Substitutions in a helical minibinder against outer membrane lipoprotein Blc

This site on the outer membrane lipoprotein Blc is made largely of loops, where aromatic side chains lie among glycines and polar backbone groups. A helical binder must cover the greasy rings without crowding them, and without burying polar groups that have no partner. The structures and binding effects described here are all computed, and none is measured.

Target sequence: MKLFKLLTALYASLSSIALLGCQTKIPQGIEPVMNFQANKYLGKWYEIARINNKFEKNMTQVTADYSLRDDGGIKVVNRGFNTVSQKWAESVGKAYFVKSPNIGALKVSFFGPFYGGYNIVKLDEDYQTVLVAGSCKEYLWILSRKPCISEEIKQAYVKKAAEIGYDTSLLNFDIQTEANCL

Starting binder, 93 residues: MTAEESLERLLREAEEIAEEAAASRGERVKRLVRELASKAEDYRRRHPEAGALAETVGEFGREFRKLAREEPPDEVAKKARIGVNTLHFPTGR

In the starting model, binder helices 3 and 4 face the target. Helix 3 lies against target L20 and the loop from F111 to F114, while helix 4 meets target K54, F55, F110 and Y139. Each mutant carries one substitution and is compared with the incumbent, the best design up to that point.

1. R93I leaves computed binding about where it was. The binder's C-terminal arginine rests against target W141. Isoleucine keeps that contact, adds target Y118 and hydrogen-bonds through its backbone to target Y66, while binder T86 gains contact with target F111. These additions bring no evident benefit, and the starting design remains the incumbent.

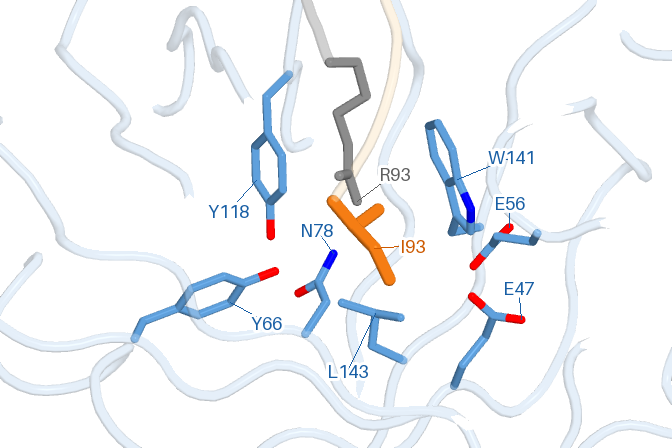
R93I near target Y66, Y118 and W141, with the old binder laid onto the new pose; in close-ups the old side chain is gray, the new one orange and target residues blue. Dashes in these pictures mark polar contacts in a single prediction; the discussion ignores those that don't recur across predictions.

2. With P90Y, computed binding goes up by a large margin. The proline, in helix 4, only grazes target L19 and L20. Tyrosine lies against target Q23 and F114, hydrogen-bonds to the backbone of target Y115, and forms a backbone-to-backbone hydrogen bond with target G21. The binder also settles into a different position, bringing its T86 against target F114 and its F89 against target C22 and G116. The gain plausibly combines a ring with a polar tip, a backbone NH that proline lacks, and this reseating. The mutant becomes the incumbent.

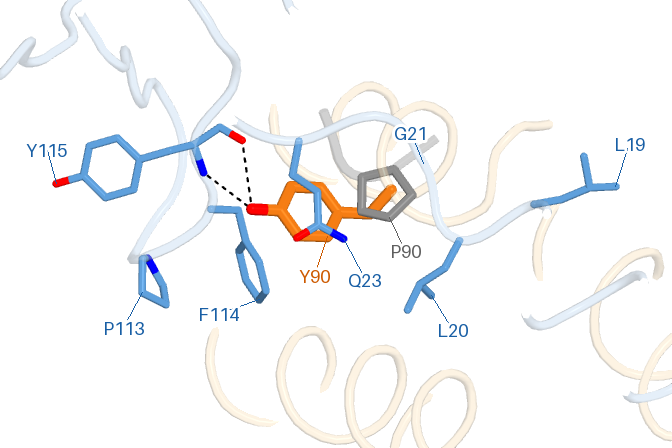
P90Y with target G21, Q23, F114 and Y115.

3. F60T sends computed binding sharply down. Binder F60, in helix 3, contacts target F111 and F114, whereas threonine reaches only F114. Binder E63 also parts from target F114, and binder F89 from target G116. A short, polar side chain probably cannot replace a nonpolar ring in this aromatic cluster, and F60 is retained.

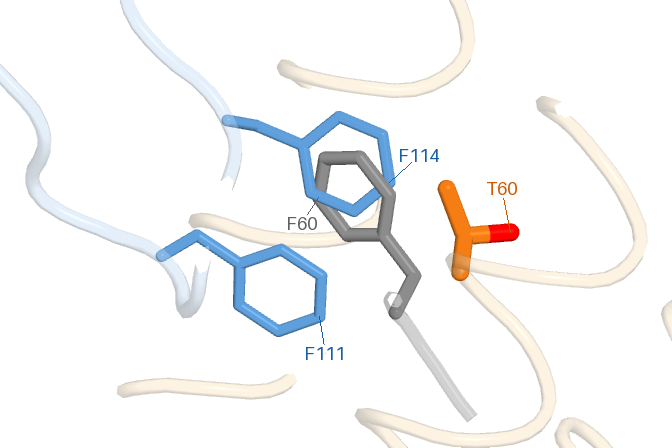
F60T with target F111 and F114.

4. Computed binding goes up with F89Y. The phenylalanine in helix 4 already contacts target C22, Q23, F55, G116 and Y139. Tyrosine preserves all of these and adds hydrogen bonds to the backbone of target Q23 and G117, along with a backbone-to-backbone bond to target C22. Since the residues differ only by a hydroxyl, the likely explanation is that this group finds polar partners without displacing the ring. The incumbent now carries both P90Y and F89Y.

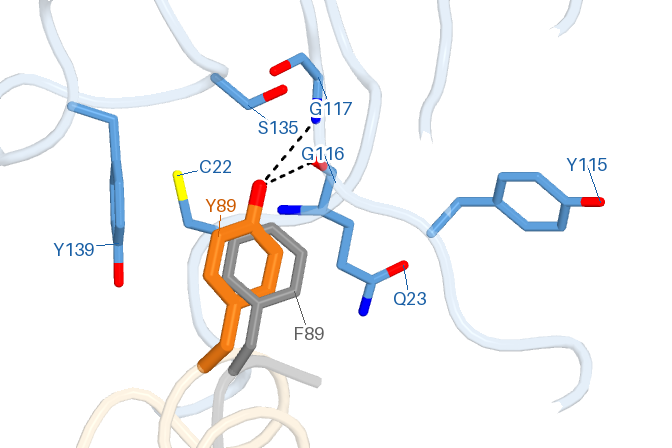
F89Y with target C22, Q23, G116, G117 and Y139.

5. Y90L makes computed binding go down. Leucine keeps the backbone bond to target G21 and the contact with target F114, but loses the tyrosine's contact with target Q23 and its hydrogen bond to target Y115. Neighbouring binder Y89 lets go of Q23 as well. Removing proline therefore seems to be only part of what tyrosine offers here, with its reach and hydroxyl probably contributing too. Y90 stays.

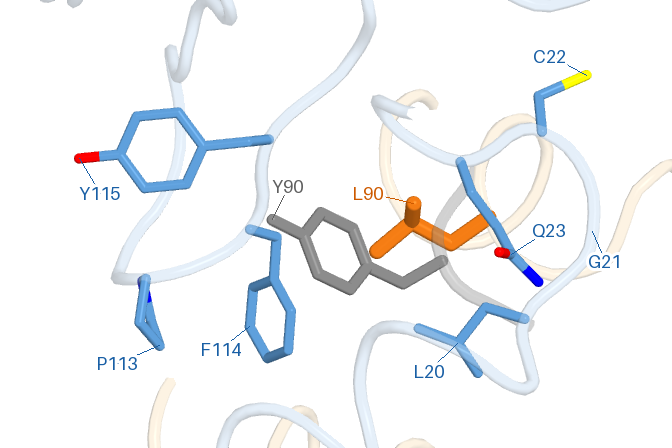
Y90L with target G21, Q23, F114 and Y115.

6. For G83L, computed binding falls steeply. The glycine in helix 4 makes only glancing contact with target F111, while leucine presses against both F111 and F114. Binder L67 and K79 gain contact with F111, but binder F60, E63 and F64 all lose it. Glycine apparently leaves room for the target ring to nestle against helix 3, and leucine takes up that room. The substitution is discarded.

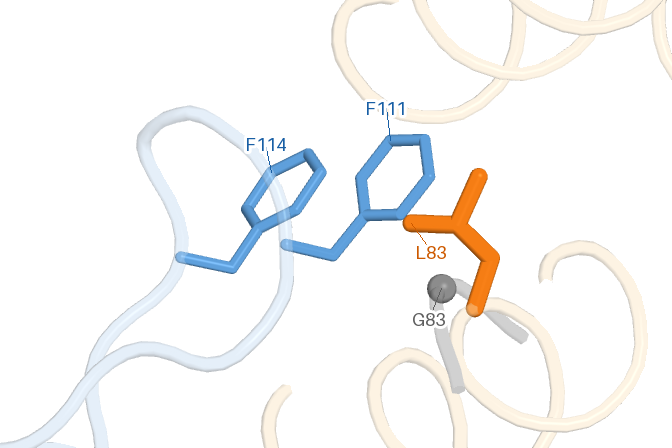
G83L with target F111 and F114.

7. F60Y produces a large drop in computed binding. Tyrosine contacts target F111 and F114 just as phenylalanine does. Along helix 4, binder T86 gains target F55, but binder N85 loses its contact and hydrogen bond with target K54, and binder K78 loses its hydrogen bond to the backbone of target E90. The added hydroxyl shows no bond to the target and may disturb a snug, greasy fit. Together with F60T, this suggests that the position needs a wholly nonpolar ring, and F60 stays.

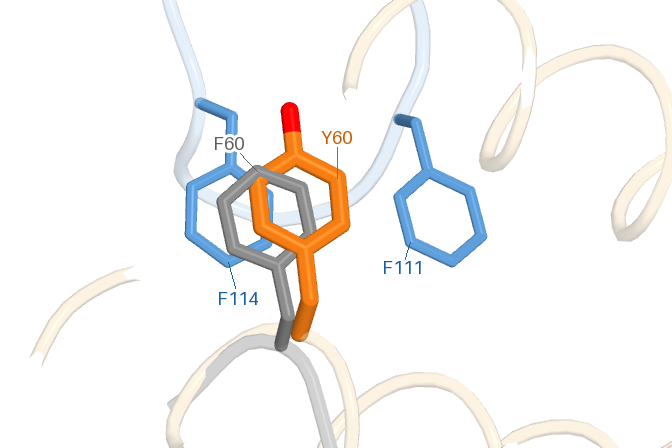
F60Y with target F111 and F114.

8. Computed binding is essentially unchanged by R93M. In the incumbent, the terminal arginine merely brushes target L19 and K54, and methionine brushes only K54. The backbone bond between binder Y90 and target G21 disappears at no apparent cost. As with R93I, the identity of the last residue seems to matter little, and the incumbent stands.

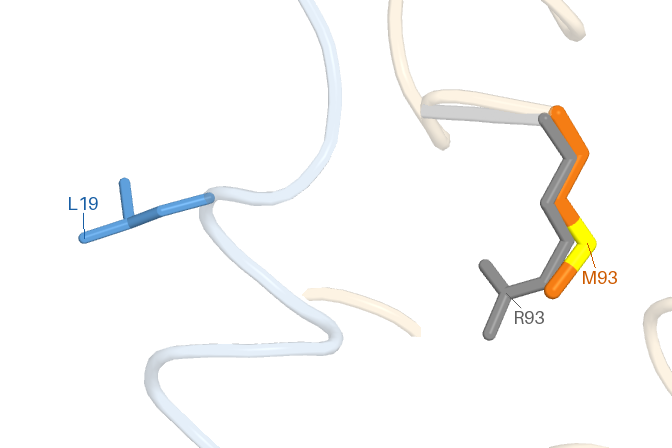
R93M with target L19.

9. T91L also holds computed binding about level. The threonine, near the end of helix 4, skims target L19, L20 and G21, and leucine skims L19 and G21, so the larger side chain finds no firm seat. Binder Y89 loses its backbone bond to target C22, which suggests that this bond is not essential. The mutant is not carried forward.

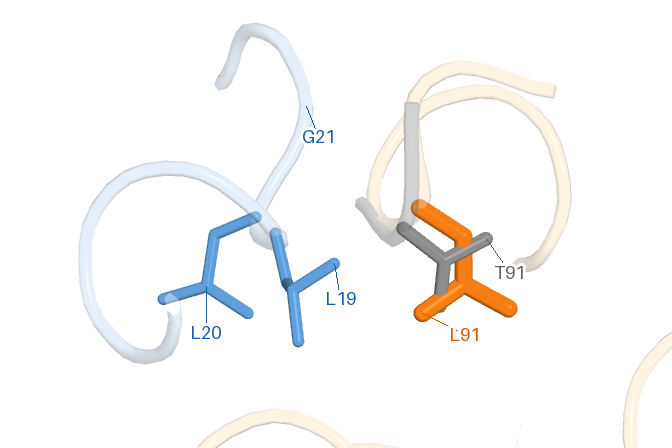
T91L with target L19, L20 and G21.

10. On introducing T86I, computed binding goes far down. The threonine in helix 4 sits against target F114, and isoleucine contacts target F55 and F111 in addition. The longer set of contacts does not explain the loss. Isoleucine may be too bulky among these rings, or the threonine hydroxyl may have a role that the contacts do not reveal. T86 is kept.

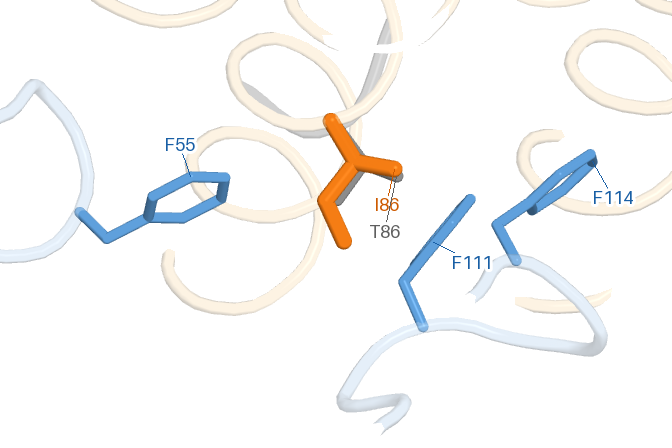
T86I with target F55, F111 and F114.

11. A50L makes no appreciable difference to computed binding. The position lies in a binder loop, and neither alanine nor leucine maintains contact with the target. The extra hydrophobic surface presumably has nothing on the target to cover, and the incumbent is unchanged.

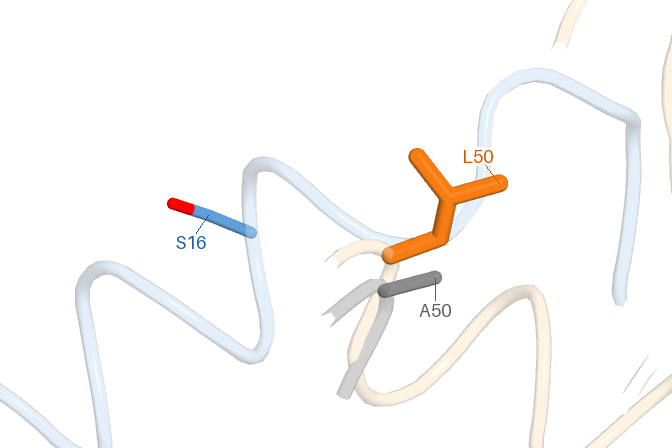
A50L with target S16.

12. I82Y takes computed binding down substantially. The isoleucine in helix 4 rests on target F110, whereas tyrosine gives up that ring and meets target S91 instead. The longer side chain seems unable to occupy the same spot, exchanging a well-matched hydrophobic contact for one with a small polar residue. I82 remains.

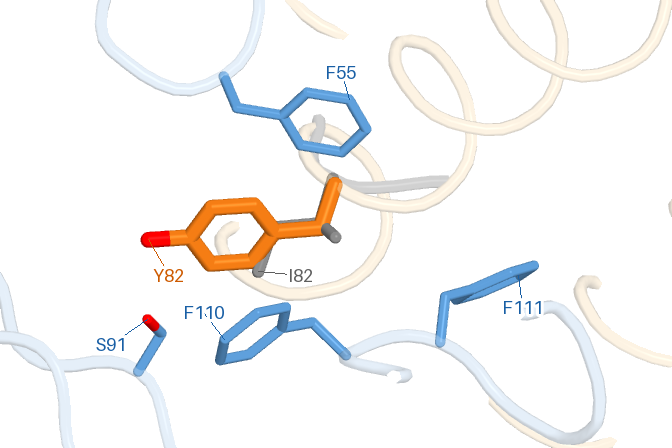
I82Y with target S91 and F110.

13. After E49S, computed binding stays much the same. The glutamate, in a binder loop, has only a marginal contact with target A12, and serine has no lasting contact at all. Neither length nor charge appears important at this edge of the interface, and the substitution is not adopted.

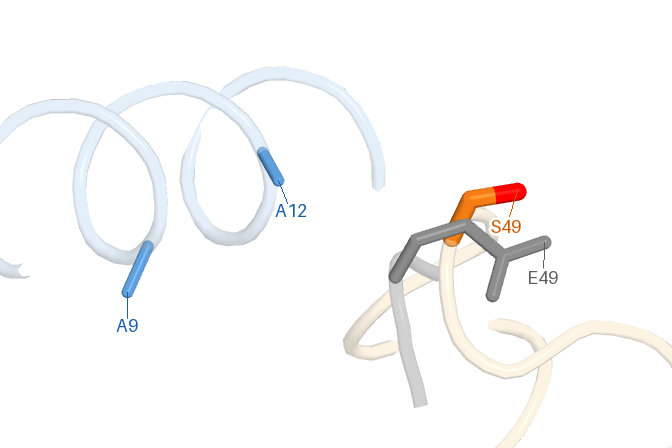
E49S with target A9 and A12.

14. E63L brings computed binding down. Although charged, the glutamate in helix 3 lies along target F111, P113 and F114, probably using its methylene groups. Leucine keeps the aromatic contacts but loses P113. An unbranched stem with a tip that can face water may follow this loop better than a branched hydrocarbon does. E63 is retained.

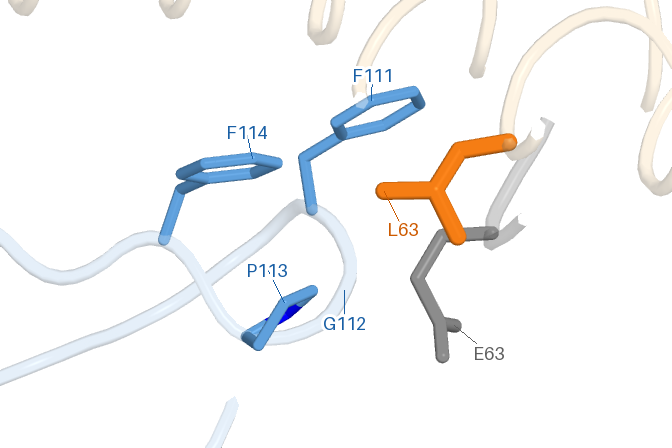
E63L with target F111, P113 and F114.

15. With Y89I, computed binding goes down heavily. Isoleucine still contacts target F55 and Y139 but loses C22, Q23 and G116, together with the tyrosine's hydrogen bonds. Binder Y90 also loses its backbone bond to target G21. Comparison with phenylalanine and tyrosine suggests that a flat ring is needed to span this site, with the hydroxyl as a further benefit. Y89 stays.

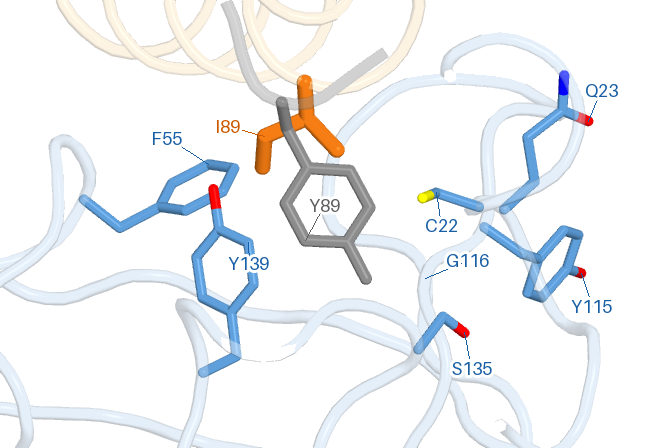
Y89I with target C22, Q23, F55, G116 and Y139.

The best design overall is the mutant from paragraph 4, which combines P90Y and F89Y. Its computed binding is far above that of the starting binder, and its interface is predicted with confidence.

Final binder: MTAEESLERLLREAEEIAEEAAASRGERVKRLVRELASKAEDYRRRHPEAGALAETVGEFGREFRKLAREEPPDEVAKKARIGVNTLHYYTGR

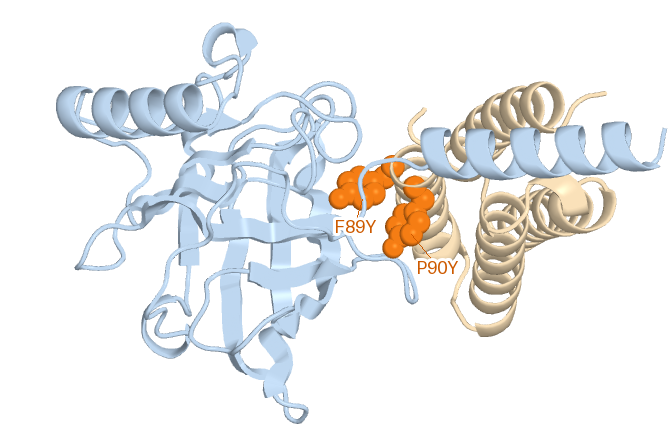
The whole final complex, with the target in pale blue, the binder in pale orange and the side chains that differ from the start as orange spheres.

For this target, the predictions favor tyrosines at binder positions 89 and 90. Their rings meet nonpolar surface while their hydroxyls can reach the target backbone, at Q23 and G117 for Y89 and at Y115 for Y90. The aliphatic replacements tried at these positions lower computed binding.

Around target F110, F111 and F114, the predictions favor a close fit over added bulk: phenylalanine at binder position 60, a long side chain such as glutamate at 63, a compact hydrophobic isoleucine at 82, space-leaving glycine at 83 and a small threonine at 86. They argue against shrinking or hydroxylating F60, replacing E63 with leucine, and enlarging positions 82, 83 or 86, even when new contacts appear. The substitutions tried at peripheral binder positions 49, 50, 91 and 93 offer no predicted gain.